The target is a putative bacterial pre-16S rRNA nuclease.

Target sequence: MTLFYGRILGIDYGSKRIGVAVSDPLKIISQGVGTLENDDRTFDRLKKIITEREIDLIVVGMPYTDDGGKGKKALEVDAFIESLIRTTDVGIVTWDESFSSVNAQRSFIDGGMKKKQRRQKQRVDEMAARLMLQDYLDHRPGG

Starting minibinder: SIERKEKILAILTSMFLGDIDYVEENEGDDSPEGREKKAETKAIIYALAEKIKELRREIRELKAQ

A model of the two together, with the target as the first chain:
């Protein structure tokens, strides 16, 4: 009996950097992959990940405001998703990440991390994607 | 305790991911022995998946108390 081999790609959008996480093919565990610069090559890099990791679903974090509306960041995510739809045939869903992003930032700050180091910022962005995707995996139907 | 459950979860997760790697790395081994080993490993993967899902649920419920 074959496993259904398809992984889920989790994306934590940022105006400068994008956090990336990928699930296992049974979609149980999220693993951080890294960060991408948000520049003219972003979508080419995402296409490569989608092909190489055999992605069959993309989950993009959506940073809703406290009242459930969309602020400036959420509108940027909408535009990013529109471009992503034009990049791949893989299905895309959104997941509320307002809680996960705050927790990831809090963890790094409480750990006394140096705020100016590039590796610290990459780890924050990567951790946010990993936690958002893990939350999706844990709470989606069939969980 | 939550700490003990998280330690067990880490072990099961490591086994789960390792077994998946094994199946993927040996996907092209079509020998009778290779097919049998992959089938046995897949059964273990499915069992681990269920145990991991259950343990993650238990931890979430305990943290919510």
């Amino acid at each position: 009996m074959t496993l259904f081999y398809g992984r889920i790609l989790g994306i934590d959008y940022g105006s400068k950097r994008i956090g990336v996480a990928v699930s296992d093919p049974l979609k149980i565990i999220s693993q951080g992959v890294g960060t991408l610069e948000n520049d003219d090559r972003t979508f080419d890099r995402l296409k490569k990940i989608i092909t190489e990791r055999e992605i069959d679903l993309i989950v993009v974090g959506m940073p809703y405001t406290d009242d459930g509306g969309k602020g400036k960041k959420a509108l940027e995510v909408d535009a990013f998703i529109e471009s992503l739809i034009r990049t791949t045939d893989v299905g895309i869903v959104t997941w509320d990440e307002s809680f996960s992003s705050v927790n990831a930032q809090r963890s790094f700050i409480d750990g006394g991390m140096k705020k100016k180091q590039r590796r610290q910022k990459q780890r924050v962005d990567e951790m946010a994607a990993r936690l958002m995707l893990q939350d999706y995996l844990d709470h989606r139907p069939g969980g | 305790s939550i700490e003990r459950k998280e330690k067990i979860l880490a072990i099961l997760t490591s086994m789960f991911l390792g077994d998946i790697d094994y199946v993927e790395e040996n996907e092209g081994d079509d020998s009778p022995e290779g097919r049998e080993k992959k089938a046995e490993t897949k059964a273990i993967i499915y069992a681990l998946a269920e145990k991991i899902k259950e343990l993650r649920r238990e931890i979430r419920e305990l943290k919510a108390q």

Every structure and binding outcome described here comes from computation rather than experiment.

The first variant, Y22W, replaces a tyrosine on the binder's first helix that makes no steady contact with the target. Against the starting design, it is predicted to bind far more weakly. No reliable bound arrangement emerges, and the contacts do not explain why. The larger indole ring might disturb the binder's own packing. The starting design remains the current lead.

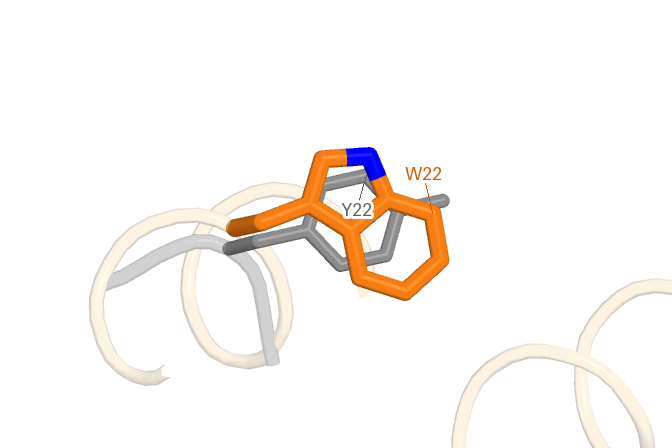
Y22W laid onto the earlier design's pose, with the old side chain gray and the new one orange; target residues, blue in these close-ups, are too distant to be drawn here. Each close-up shows one of several predicted models, with close polar atoms joined by dashes; some don't hold up in repeat predictions, and the text doesn't count them.

I2L/K42L pairs two substitutions. The binder's Ile2 has no lasting target contact, while Lys42, on the second helix, hydrogen-bonds to the backbone of the target's Met1 and rests against its Leu3. Relative to the current lead, the pair is predicted to bind better. Leu2 stays out of contact. Leu42 gives up the hydrogen bond but lies against both Leu3 and Phe4 of the target, and the binder's Ile20 also reaches Phe4. A nonpolar side chain plausibly suits this greasy N-terminal stretch, although neither substitution is tested alone. Both are carried forward.

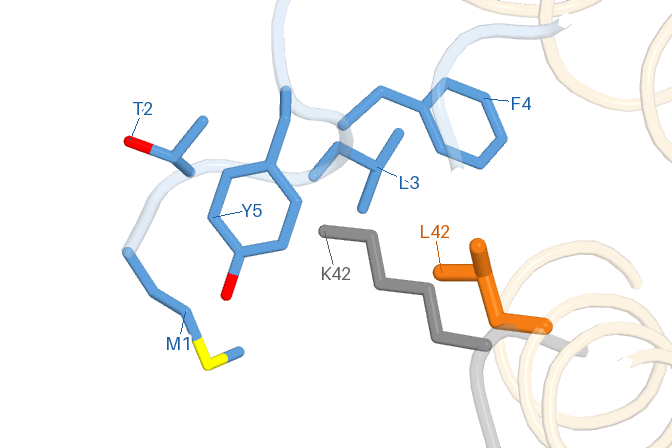
K42L with the target's Met1, Thr2, Leu3, Phe4 and Tyr5.

E24S shortens a first-helix glutamate that forms a salt bridge with the target's Arg7 and leans on its Phe4. When it is introduced, the modelled complex is far weaker. The variant has no dependable placement on the target. Serine lacks both the charge and the reach of glutamate, so loss of the Arg7 pairing is a likely cause. Glu24 stays.

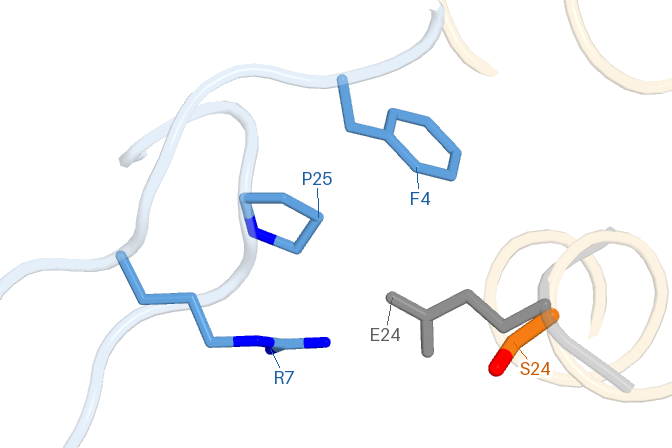
E24S laid onto the earlier design's pose, with the target's Phe4, Arg7 and Pro25.

I45G removes a second-helix side chain that touches the target's Leu26. The variant and the current lead are predicted to bind about equally. Gly45 makes no steady contact, but the binder's Ile20 now meets Leu26, which may make up for the loss. The current lead keeps Ile45.

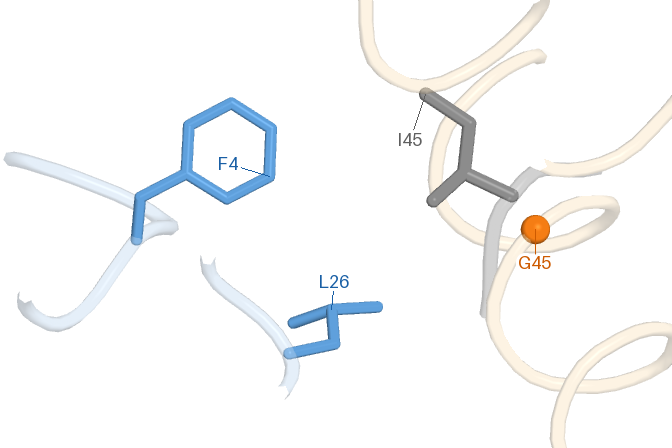
I45G with the target's Phe4 and Leu26.

R56Y changes a second-helix arginine that lies along the target's Gln134 and forms a salt bridge with Asp138, both on a target helix. Relative to the current lead, it is expected to bind far worse. The prediction settles on no convincing complex. Tyrosine is large enough to offer packing surface, but a stiff, neutral ring probably cannot replace a flexible cation beside the aspartate. Arg56 is retained.

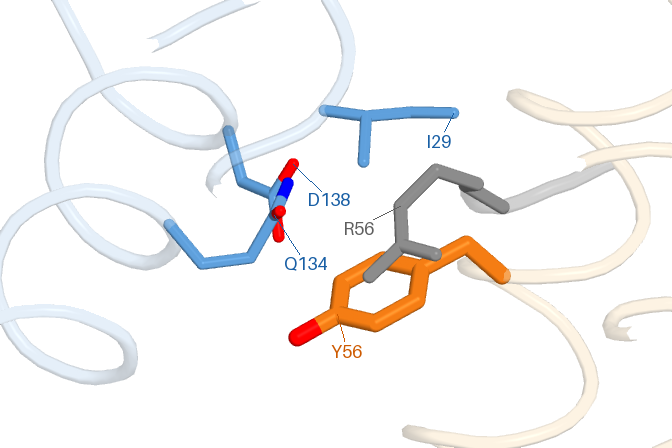
R56Y with the target's Ile29, Gln134 and Asp138.

R57K alters the next binder residue, an arginine with no persistent target contact. With this substitution, the computed complex is about as tight as before. Lys57 also stays clear of the target, and the binder's Leu42 loses its contact with the target's Leu3 at no evident cost. Keeping the charge at a site outside the interface presumably changes little. The current lead stands.

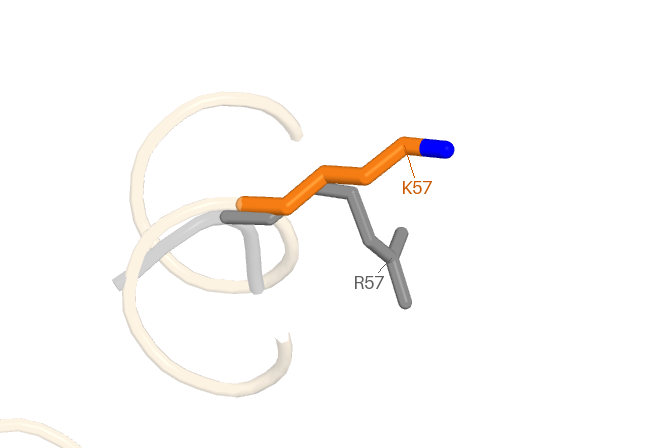
R57K, with no target residue near enough to be drawn.

F16L replaces a first-helix ring that sits against four residues of one target loop: Asp24, Leu26, Ile28 and Ile29. Compared with the current lead, the variant is predicted to bind far more weakly. Leu16 only grazes Ile29. Hydrophobicity alone seems insufficient here, since spanning the loop appears to take the breadth of an aromatic ring. The substitution is dropped.

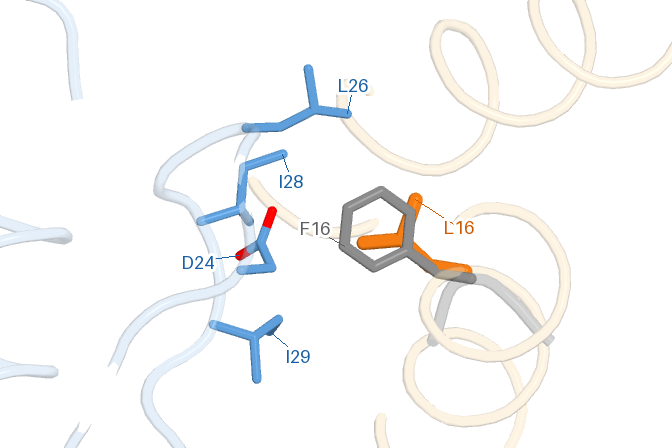
F16L with the target's Asp24, Leu26, Ile28 and Ile29.

R56N returns to the binder arginine that contacts the target's Gln134 and Asp138. Relative to the current lead, its predicted binding is far worse. Again no trustworthy bound structure results. A small polar amide fares as poorly as the aromatic ring, which suggests that the charge and reach of arginine are what count. Arg56 stays.

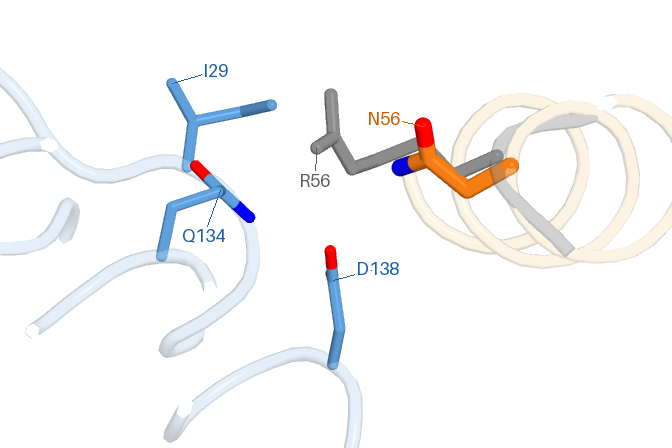
R56N laid onto the earlier design's pose, with the target's Ile29, Gln134 and Asp138.

L42M exchanges the binder leucine that came in against the target's Leu3 and Phe4. When it is introduced, the modelled complex is essentially no different in strength. Met42 touches only Phe4. Either nonpolar side chain seems adequate, and the Leu3 contact again looks dispensable. The current lead keeps Leu42.

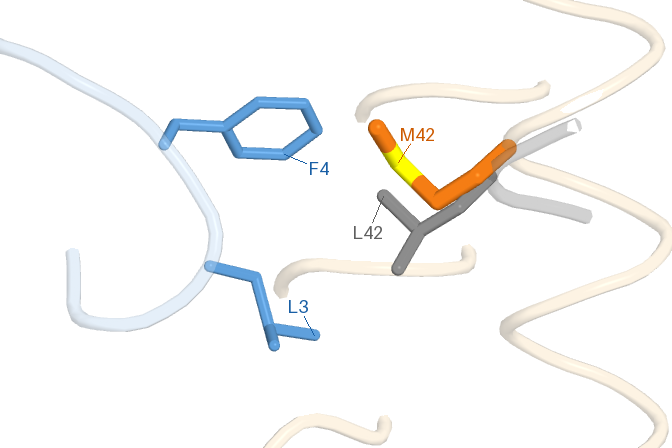
L42M with the target's Leu3 and Phe4.

E24L revisits the binder glutamate that meets the target's Arg7 and Phe4. Set against the current lead, this variant is computed to bind far more weakly. Its position on the target cannot be established with confidence. Leucine could in principle pack against Phe4, but like serine it cannot pair with Arg7, strengthening the inference that the negative charge matters. Glu24 is retained.

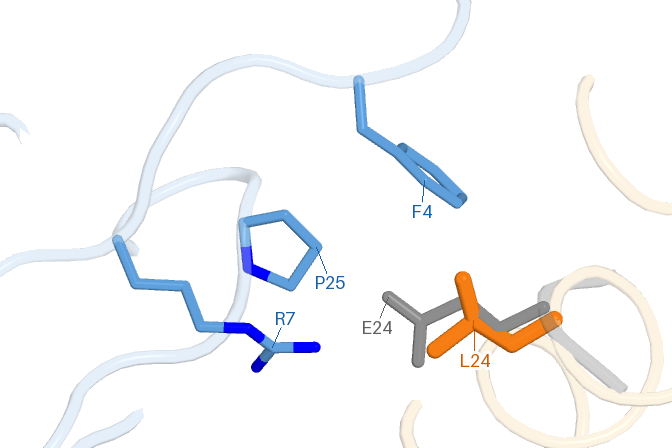
E24L laid onto the earlier design's pose, with the target's Phe4, Arg7 and Pro25.

T13M lengthens a first-helix residue that rests on the target's Ile29. Relative to the current lead, it is predicted to bind worse. Met13 touches Ile29 too and gains no other partner, so the contacts give no clear reason. Compact threonine may simply fit the space better, and it stays.

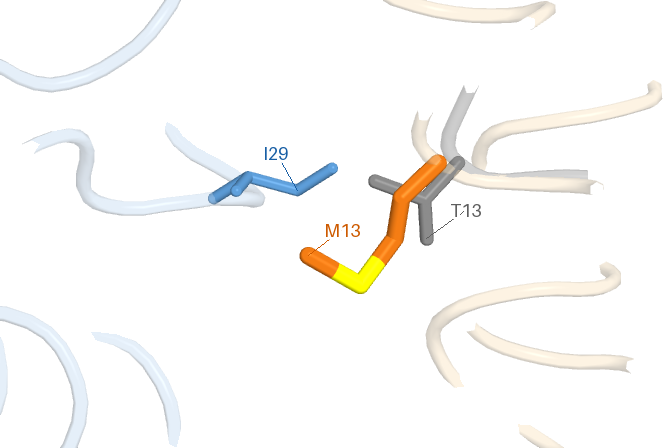
T13M with the target's Ile29.

F16Y adds a hydroxyl to the binder ring that covers the target's Asp24, Leu26, Ile28 and Ile29. With it in place, the predicted complex is tighter. Tyr16 keeps all four contacts and adds a hydrogen bond to Asp24. The ring appears to preserve the fit while the hydroxyl finds a polar partner in an otherwise greasy patch, though that bond need not explain the gain. This variant becomes the current lead.

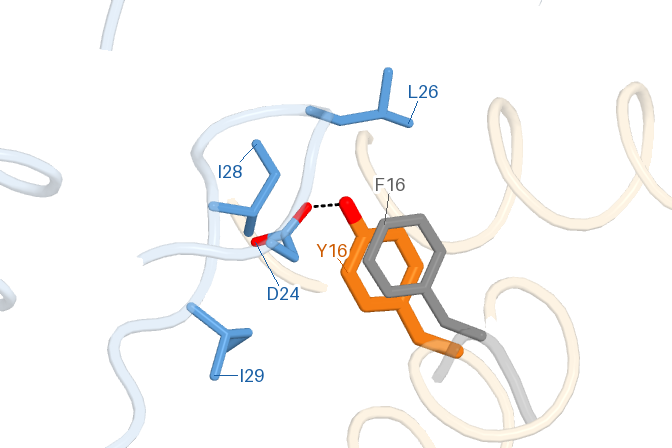
F16Y with the target's Asp24, Leu26, Ile28 and Ile29.

M15K puts a charge on the first helix, replacing a methionine that has no steady target contact. Between the variant and the current lead, the variant is predicted to bind more tightly. Lys15 makes no lasting contact either, so direct interactions do not account for the result. Lysine may be better suited to a position facing solvent. The substitution is carried forward.

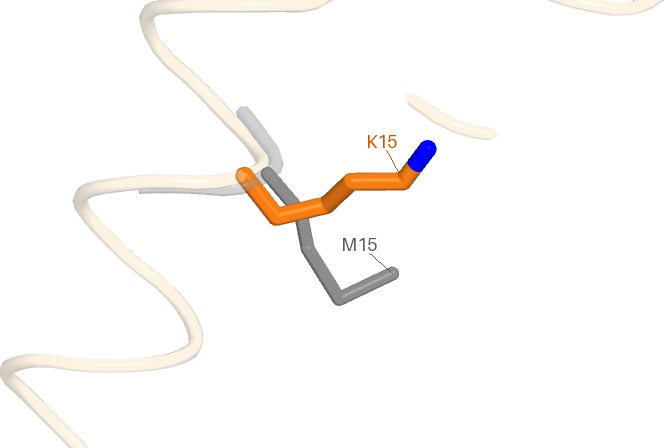
M15K, with no target residue close enough to be drawn.

I52Y enlarges a second-helix residue that sits against the target's Ile28. Relative to the current lead, it is expected to bind worse. Tyr52 touches both Ile28 and Ile29, and the binder's Arg56 gains packing against the target's Asp138. The added contacts evidently do not ensure a better fit, perhaps because the ring crowds the loop. Ile52 stays.

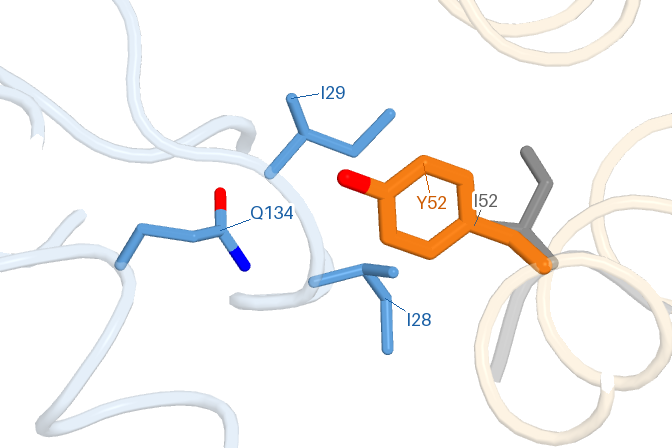
I52Y with the target's Ile28, Ile29 and Gln134.

R60N replaces an arginine near the end of the second helix that lies against the target's Asp138 and forms a salt bridge with it. When it is introduced, computed binding is about the same. Asn60 hydrogen-bonds to Asp138, and the binder's Arg56 now packs against that aspartate as well. With Arg56 present, a neutral polar partner seems sufficient at position 60. The current lead is unchanged.

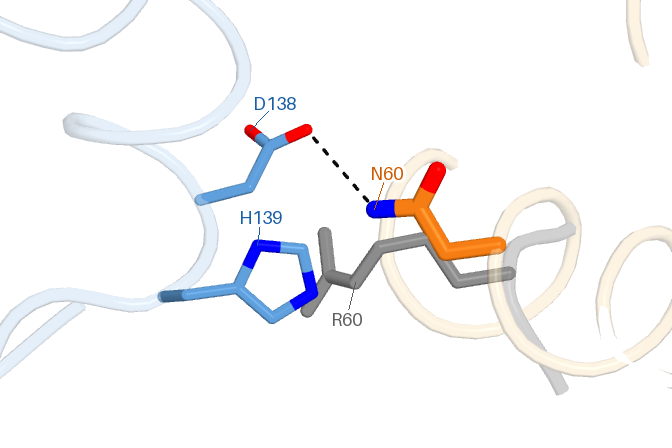
R60N with the target's Asp138 and His139.

Y16F removes the hydroxyl from the binder tyrosine that hydrogen-bonds to the target's Asp24 and covers Asp24, Leu26, Ile28 and Ile29. The variant and the current lead are predicted to bind about equally. Phe16 loses the hydrogen bond but keeps the four packing contacts, and the binder's Ile45 touches the target's Leu26. The earlier advantage of tyrosine does not reappear with Lys15 present, so the hydroxyl's benefit is uncertain or depends on context. The current lead keeps Tyr16.

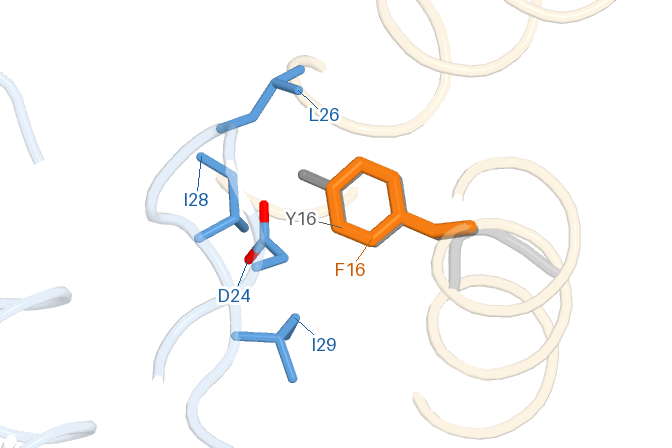
Y16F with the target's Asp24, Leu26, Ile28 and Ile29.

The best design overall is I2L/M15K/F16Y/K42L, which has a confidently modelled interface and is predicted to bind far better than the starting design.

Final minibinder: SLERKEKILAILTSKYLGDIDYVEENEGDDSPEGREKKAETLAIIYALAEKIKELRREIRELKAQ

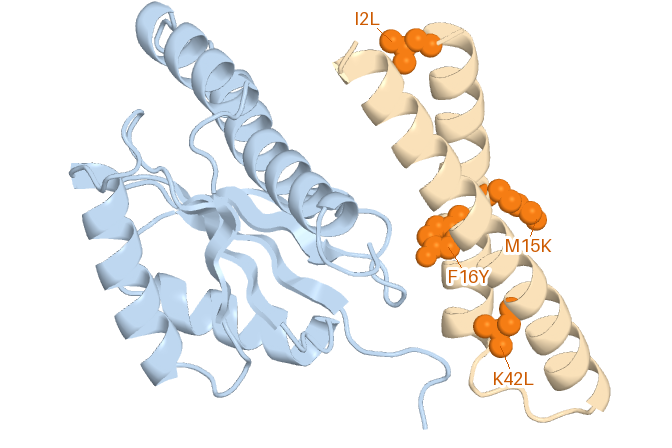
The whole final complex, with the target pale blue, the binder pale orange and the side chains that differ from the start shown as orange spheres.

For this target, the predictions favor nonpolar packing on the loop from Asp24 to Ile29, supported by two charge pairs. Binder position 16 wants an aromatic ring, either tyrosine or phenylalanine. Around it, Thr13 and Ile52 fare better than the larger replacements tried, while Leu17, Ile20, Tyr46 and Lys53 also contact the loop but remain untested. The favored charges are the binder's Glu24 opposite the target's Arg7, and its Arg56 opposite Asp138.

The target's Phe4 is met by the binder's Ile20, Val23 and Glu24, along with leucine or methionine at position 42. Positions 45, 57 and 60 tolerate the single substitutions tried, and lysine is favored over methionine at 15. The predictions argue against neutralizing position 24 or 56, shrinking the ring at 16 to leucine, adding bulk at 13 or 52, and placing tryptophan at 22, even though Tyr22 lies outside the interface.